# Tuning a minibinder against a WGR domain protein

The target is a WGR domain-containing protein from a Geminicoccaceae bacterium.

Target sequence: MLELCHIALIALHPEKNIRRSYRVSLGRDLLGAWSVELRYGRIGRSAQQRHLACVSLEDACRIARAHLRRRLSAPRRIGCAYQVVSFDPGADDLFLPALPIGLVAR

Starting binder sequence: MRRPSLEEYGRLSPEEREALAAEWREAARGFLRRLRELMGPAVEYSEEVVAEAVRHLRRKYERALRAQ

Predicted complex (target, then binder):
Amino acid sequence: MLELCHIALIALHPEKNIRRSYRVSLGRDLLGAWSVELRYGRIGRSAQQRHLACVSLEDACRIARAHLRRRLSAPRRIGCAYQVVSFDPGADDLFLPALPIGLVAR
Amino acid sequence: MRRPSLEEYGRLSPEEREALAAEWREAARGFLRRLRELMGPAVEYSEEVVAEAVRHLRRKYERALRAQ
């Protein structure tokens, strides 16, 4: 996949034995189609990888945002927060959803 | 955020490249602020992450210039 942008997250909680990584990237696959790649797993082990072929750039953005939102906005009060550890700084218009009134329309 | 073409980046002076990097740092901070506002307290980050993101982007341009 030719990667256009990404964001990478980790969650560390030693007492709960949590050492997880999660990476969302958006780009083009070998056929030139828009795609979303998810890479995740326990830090220090082989990562799992999913490749999601998308019908358009808009579709890929929607899919990438949904997966990112799930990881970042699902507060498990007994769980573990994710930290951003890397990202492509030019990706904000690809990874941020069409925003509610307070963030975008104001 | 300004993303120059490879040719445009290649024509920038060292001072202009530093000004561009400063623009990229501000854009990166803005992205992380908006992400935190939108996604809530589950998001944490540091200035080190901002600095690394900008260094990574600079390296992509510099690598591409050498590959020409």

All structures and effects described here come from computation, and none has been measured in an experiment.

## Candidate 1: Ala53Ile

Ala53, in the binder's third helix, rests against the target's Phe87 and Pro89. Does the Ala53Ile variant hold the target more tightly than the starting design, our first reference?

Prediction: Seemingly not; its grip loosens sharply. No reliable bound arrangement emerges. Isoleucine is larger and branches close to the backbone, so it probably crowds a spot where alanine fits snugly.

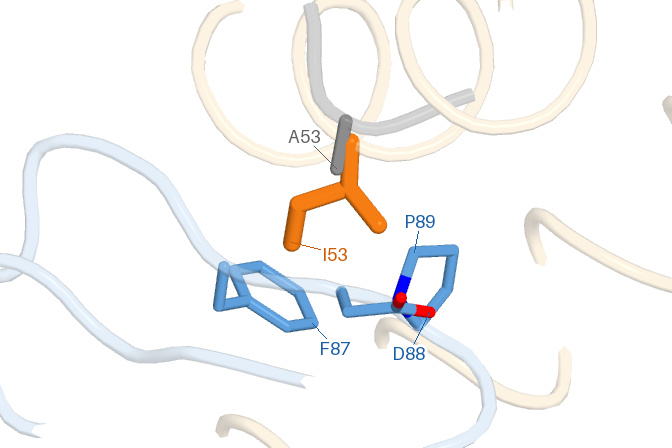
Ala53Ile laid onto the earlier design's pose near target Phe87, Asp88 and Pro89, with the old side chain gray, the new one orange and target residues blue. Here and below, any dashes link polar atoms that lie close in one sampled model; some don't hold up in repeat predictions, and the text doesn't count them.

## Candidate 2: Ala28Val

Ala28, in the binder's second helix, also touches target Phe87. Which direction does binding move with Ala28Val?

Prediction: Downward. The placement of the binder becomes uncertain. Valine's extra methyl groups may not fit beside the aromatic ring, and it is a poorer helix former than alanine. The starting design remains the reference.

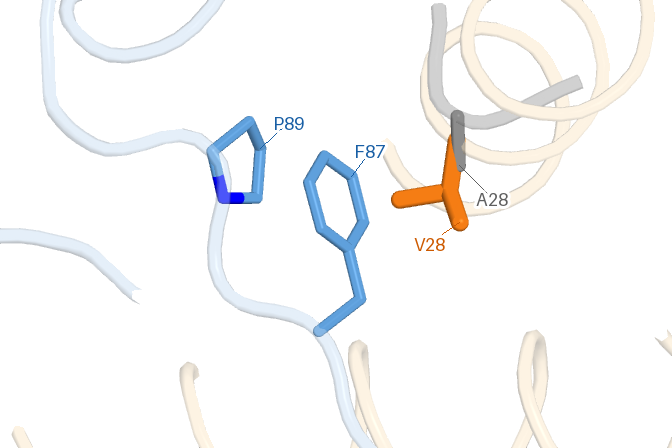
Ala28Val beside target Phe87 and Pro89.

## Candidate 3: Leu38Arg and Val43Tyr

Leu38, in the binder's second helix, lies against target Leu96 and Pro97. Val43, in the following loop, touches target Leu72. Would Leu38Arg and Val43Tyr be worth keeping for binding?

Prediction: Yes, binding improves greatly, and this becomes the reference. Tyr43 hydrogen-bonds to the backbone of target Leu72 and nestles against Leu72, Pro75, Ala81 and Tyr82, while Arg38 finds no lasting partner. The binder shifts, gaining backbone hydrogen bonds from Ala42 and Glu44 to target Gln83 but losing a few contacts, including Arg3's salt bridge to target Asp88.

Tyrosine plausibly fills space that valine could not reach, though the two mutations are not tested separately.

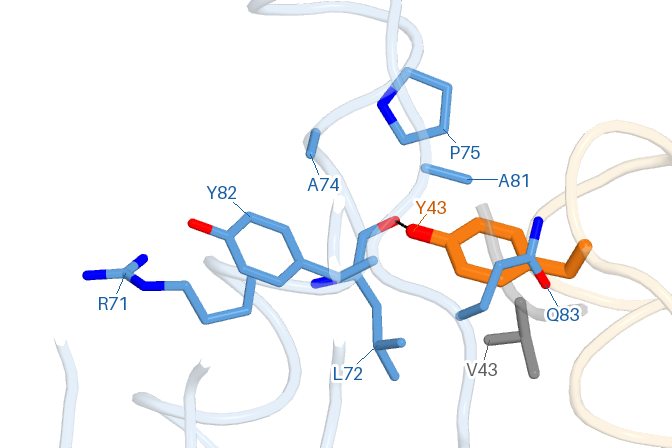
Val43Tyr among target Leu72, Pro75, Ala81, Tyr82 and Gln83.

## Candidate 4: Ser5Glu and Lys60Leu

Ser5, near the binder's N-terminus, has no regular contact with the target. Lys60, in the third helix, forms a salt bridge with target Asp88 and a hydrogen bond to the backbone of target Leu4. Do Ser5Glu and Lys60Leu tighten the hold?

Prediction: Seemingly not; the grip is far looser. The complex has no dependable pose, and both mutations are dropped. Leucine can make neither of lysine's polar interactions, a likely cost, although Glu5 may contribute too.

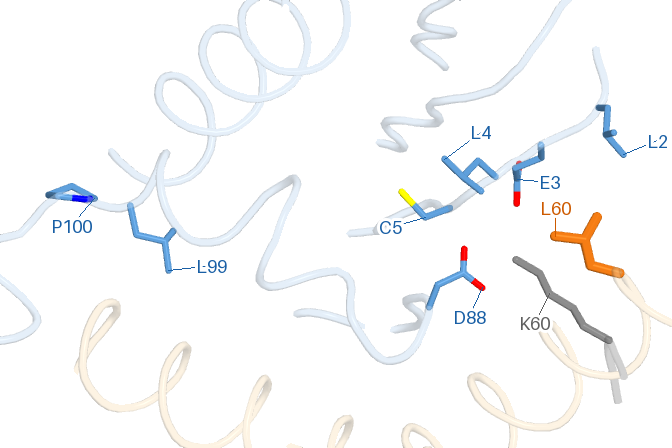
Lys60Leu near target Glu3, Leu4 and Asp88.

## Candidate 5: Ala53Ser

Binder Ala53 still sits against target Phe87 and Pro89. Which way does binding go with Ala53Ser?

Prediction: Upward, and Ser53 joins Arg38 and Tyr43 in the reference. Serine keeps both contacts and adds a hydrogen bond to the backbone of target Phe87. Elsewhere, binder Arg3 regains target Asp88 and bonds to the Leu4 backbone, and binder Arg38 settles on target Leu96. Serine seems small enough to fit where isoleucine did not, with a hydroxyl that can reach the target's main chain.

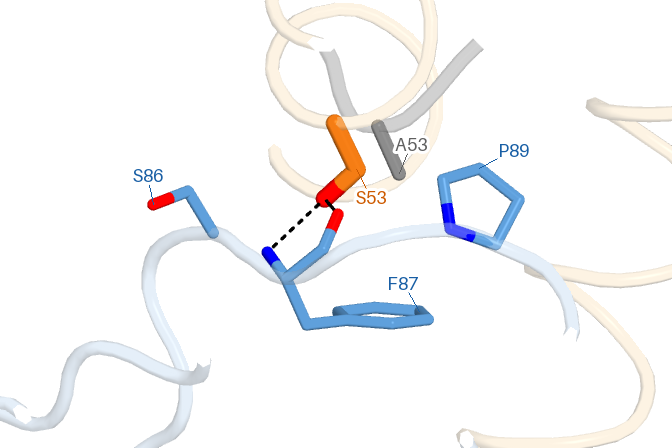
Ala53Ser beside target Ser86, Phe87 and Pro89.

## Candidate 6: Arg3Ser and Ser53Asp

Binder Arg3 engages target Asp88 and the Leu4 backbone, while binder Ser53 bonds to target Phe87 and touches Pro89. If Arg3Ser and Ser53Asp were adopted, would they earn their place?

Prediction: No, binding declines steeply, with no convincing pose. Aspartate would put a negative charge in a tight, largely nonpolar spot and cannot normally donate a hydrogen bond. Ser3 also gives up a salt bridge, so the blame cannot be assigned to either alone.

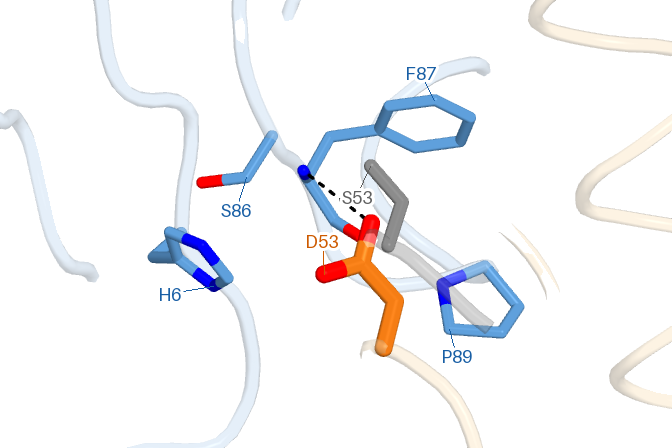
Ser53Asp near target His6, Ser86, Phe87 and Pro89.

## Candidate 7: Tyr43Phe and Ser53Asn

Binder Tyr43 bonds to the target's Leu72 backbone and sits among Pro75, Ala81 and Tyr82. Binder Ser53 meets target Phe87 and Pro89. Does the Tyr43Phe and Ser53Asn variant hold on more tightly?

Prediction: Seemingly not; its grip weakens greatly. The binder moves, and Phe43 trades all of tyrosine's contacts for target Val84. Asn53 keeps the bond to Phe87 but loses Pro89. The missing hydroxyl may be what held the ring in place, though asparagine's extra bulk could also drive the shift.

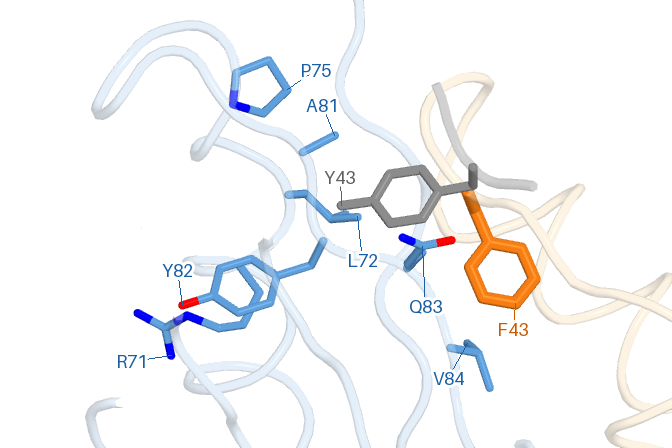
Tyr43Phe near target Leu72, Pro75, Tyr82 and Val84.

## Candidate 8: Leu35Ala and Lys60Arg

Leu35, in the binder's second helix, leans on target Leu72. Binder Lys60 now pairs with both Glu3 and Asp88 of the target and bonds to its Leu4 backbone. Where does binding go with Leu35Ala and Lys60Arg?

Prediction: Far downward. Arg60 preserves lysine's interactions, but Ala35 only grazes target Leu96 and Leu99. Binder Met39 loses its contact with Leu72, and Tyr43 its hydrogen bond there. Despite new bonds from binder Arg38, shortening Leu35 appears to undermine this hydrophobic cluster.

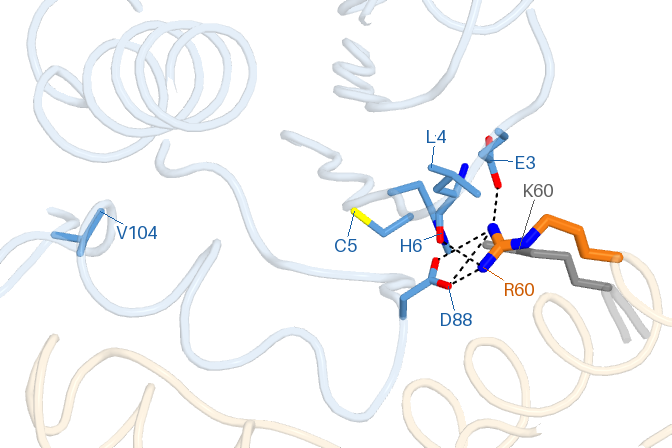
Lys60Arg near target Glu3, Leu4 and Asp88.

## Candidate 9: Glu44Lys and Leu57Asp

Glu44, in the binder's connecting loop, lies along target Gln83 and makes a backbone hydrogen bond to it. Leu57, in the third helix, covers target Pro89. Are Glu44Lys and Leu57Asp worth adopting?

Prediction: No, binding falls a long way, and no trustworthy complex forms. Asp57 would replace a greasy contact with a negative charge near target Asp88, which could be repulsive. The charge reversal at position 44 may also matter.

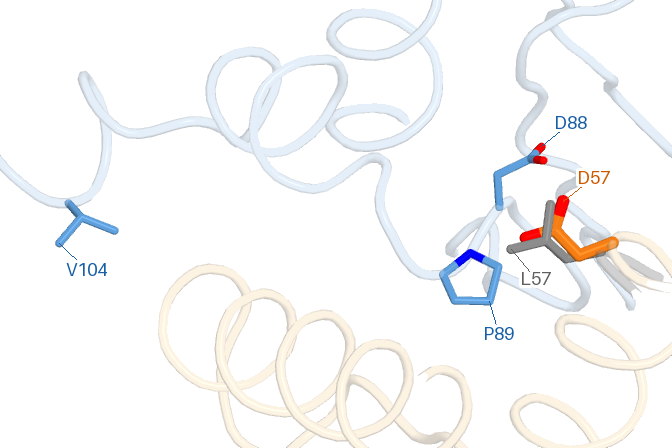
Leu57Asp near target Asp88 and Pro89.

## Candidate 10: Leu35Tyr and Arg38Ala

Binder Leu35 touches target Leu72, and binder Arg38 rests on target Leu96 and bonds to its backbone. Do Leu35Tyr and Arg38Ala give a firmer hold?

Prediction: Seemingly not; the grip loosens. Tyr35 reaches target Leu72, Val84 and Leu99 and bonds to the Tyr82 backbone, while Ala38 touches Leu99 in place of Leu96. Binder Tyr43, however, lets go of Leu72. The new ring may displace its neighbor, and losing arginine's bond could add to the cost.

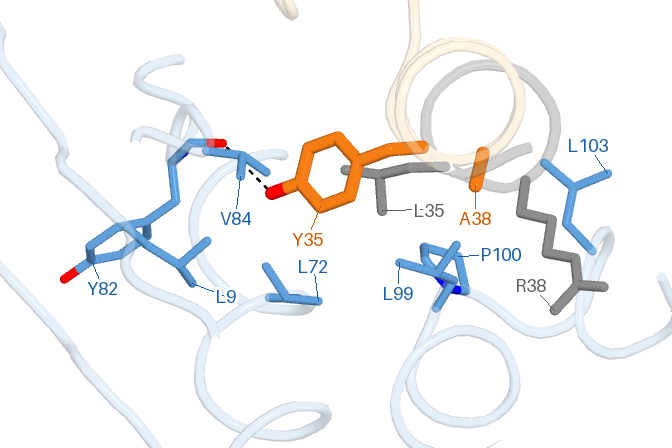
Leu35Tyr and Arg38Ala near target Leu72, Tyr82, Val84 and Leu99.

## Candidate 11: Met1Ile

The binder's first residue, Met1, lies over Pro89 and Gly90 in a target loop. Which direction does binding take with Met1Ile?

Prediction: Downward, so methionine stays. Ile1 touches the same two residues. Farther away, binder Phe31 picks up target Leu99 and binder Arg38 stops resting on Leu96. These contacts do not clearly explain the decline.

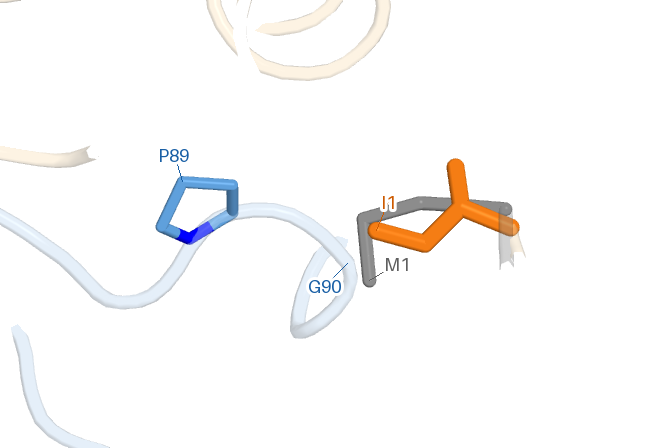
Met1Ile beside target Pro89 and Gly90.

## Candidate 12: Tyr43Pro and His56Phe

Binder Tyr43 occupies its site between target Leu72 and Tyr82. His56, in the binder's third helix, hydrogen-bonds to target Glu3 and touches His6. Would Tyr43Pro and His56Phe be worth keeping?

Prediction: No, binding drops sharply. Pro43 touches only target Gln83, and Phe56 keeps His6 but cannot bond to Glu3. Each mutation removes a hydrogen bond, and proline also vacates the tyrosine site and constrains the loop, so both may contribute.

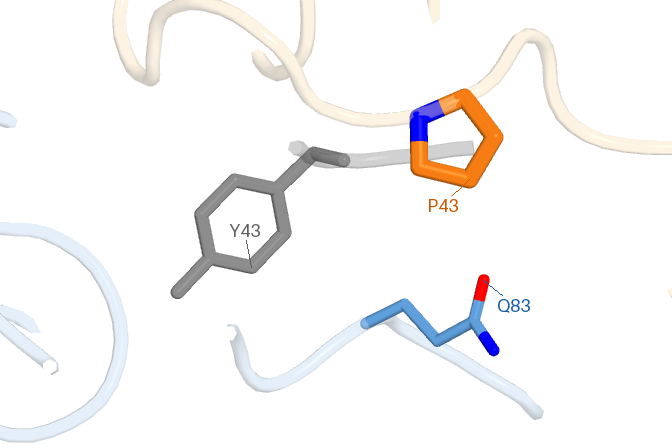
Tyr43Pro near target Gln83, with the old binder laid onto the new pose.

## Candidate 13: Phe31Tyr and Leu35Ala

Phe31, in the binder's second helix, is surrounded by target Ile7, Phe87, Asp92, Phe95 and Leu96. One turn along, Leu35 meets target Leu72. Does the Phe31Tyr and Leu35Ala variant cling more tightly?

Prediction: Seemingly not; its hold is much weaker. The binder repositions, Tyr31 retains only Phe87 and Asp92, and Ala35 makes no consistent contact. A hydroxyl may be unwelcome in this mostly hydrophobic pocket, but Leu35Ala also appeared in candidate 8 and could account for much of the loss.

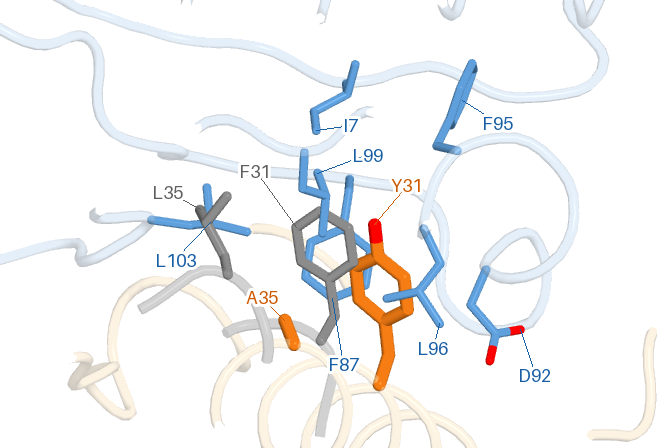
Phe31Tyr and Leu35Ala near target Ile7, Phe87, Asp92, Phe95 and Leu96.

## Candidate 14: Arg3Glu and Glu52Arg

Binder Arg3 binds target Asp88 and the Leu4 backbone. Glu52, in the binder's third helix, only brushes target Val85 and Ser86. Which way does binding move with Arg3Glu and Glu52Arg?

Prediction: Nowhere; it stays about flat, and the reference is unchanged. Glu3 of the binder loses arginine's interactions and just skims target Pro89 and Gly90. Arg52 bonds to the target's Val85 backbone and lies against Ser86. Either a gain offsets a loss or neither position matters much. Arg3 thus looks replaceable, which points toward Asp53 as the larger problem in candidate 6.

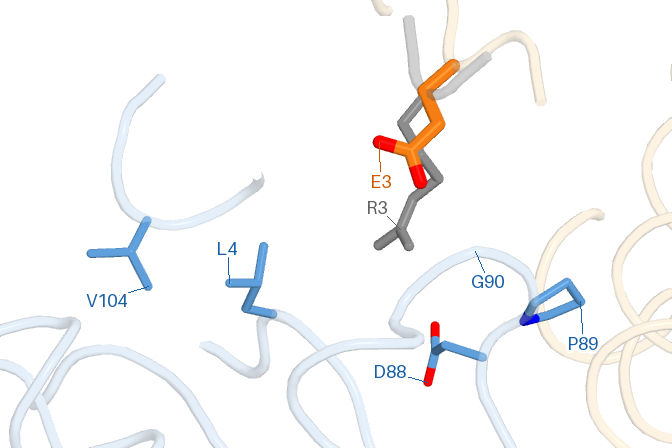
Arg3Glu near target Leu4, Asp88, Pro89 and Gly90.

## Candidate 15: Tyr43Trp and Val49Phe

Binder Tyr43 contacts target Leu72, Pro75, Ala81 and Tyr82. Val49, in the binder's third helix, sits on the target strand at Val84, Val85 and Phe87. Should Tyr43Trp and Val49Phe be kept for binding?

Prediction: No, binding declines heavily, and the binder has no well-defined position on the target. Both mutations add bulk at closely fitted sites, and tryptophan lacks tyrosine's hydroxyl. Either could disrupt the fit.

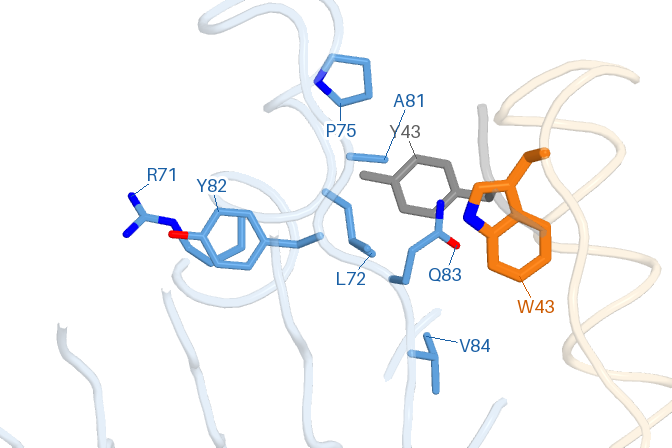
Tyr43Trp laid onto the earlier design's pose, near target Leu72, Pro75, Ala81 and Tyr82.

## Candidate 16: Lys60Arg

Binder Lys60 bridges target Glu3 and Asp88 and bonds to the Leu4 backbone. Does Lys60Arg on its own strengthen the hold?

Prediction: Seemingly not; the grip stays similar, and lysine is retained. Arginine makes the same polar interactions and adds some packing against target Glu3. Either long, positive side chain appears to serve, which implicates Leu35Ala in the decline of candidate 8.

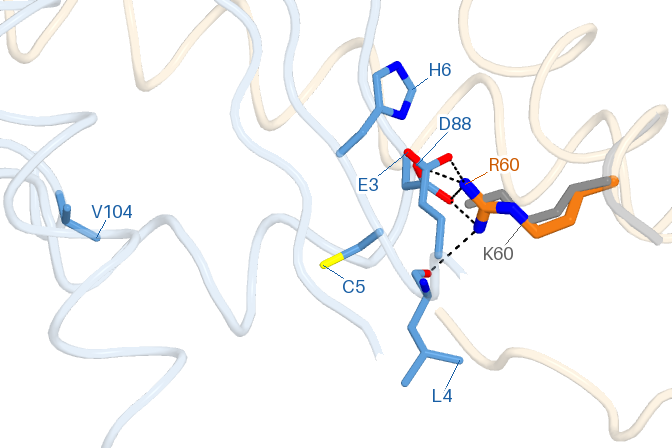
Lys60Arg beside target Glu3, Leu4 and Asp88.

## Candidate 17: Val49Leu

Binder Val49 fits against target Val84, Val85 and Phe87. Which direction does binding move with Val49Leu?

Prediction: Steeply downward. Leu49 keeps Val85 and Phe87 but loses Val84. Binder Tyr43 loses its bond to target Leu72, and binder Arg3 its salt bridge to Asp88. One extra carbon and a different branch point may be enough to nudge the helix and disturb distant contacts.

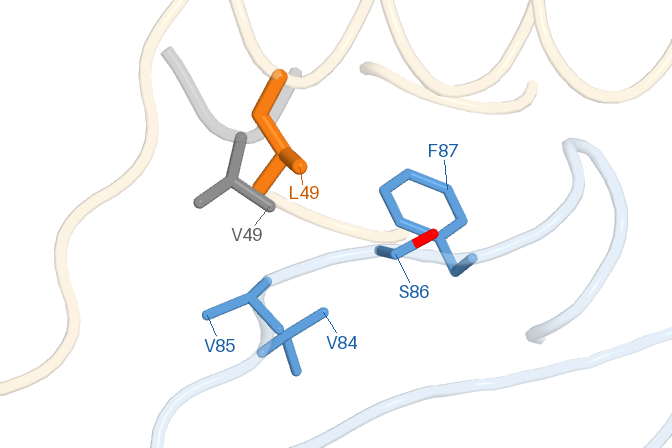
Val49Leu against target Val84, Val85, Ser86 and Phe87.

## The final design

The best design is candidate 5, carrying Leu38Arg, Val43Tyr and Ala53Ser. It is predicted to bind far better than the starting design, with a confidently modelled interface.

Final binder sequence: MRRPSLEEYGRLSPEEREALAAEWREAARGFLRRLRERMGPAYEYSEEVVAESVRHLRRKYERALRAQ

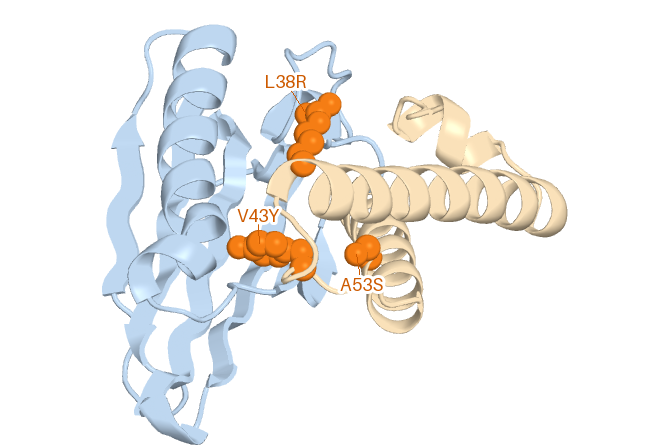
The whole final complex, with the target pale blue, the binder pale orange and the side chains that differ from the start as orange spheres.

## What this target wants from a binder

The predictions favor a close fit around the target's Val84 to Pro89 stretch, with Phe87 at its center. That means compact binder residues: alanine at 28, valine at 49 and serine at 53, whose hydroxyl can reach the backbone. Larger replacements at these positions fare worse in every candidate tried.

They also favor hydrophobic cover on either side, with binder Phe31 in the pocket lined by target Ile7, Phe95 and Leu96, Leu35 on target Leu72, and Met1 and Leu57 on target Pro89. At binder position 43, tyrosine is preferred, apparently because it combines ring packing with a hydrogen bond to the target's Leu72 backbone, though it was only ever changed alongside another residue. At position 60, lysine or arginine suits the target's acidic Glu3 and Asp88.

The modelled results argue against shrinking Leu35, removing the positive charge at 60, or placing aspartate at 53 or 57, with the caveat that these all come from paired mutations. They also discourage bulk that wins a local contact while pulling Tyr43 away from target Leu72.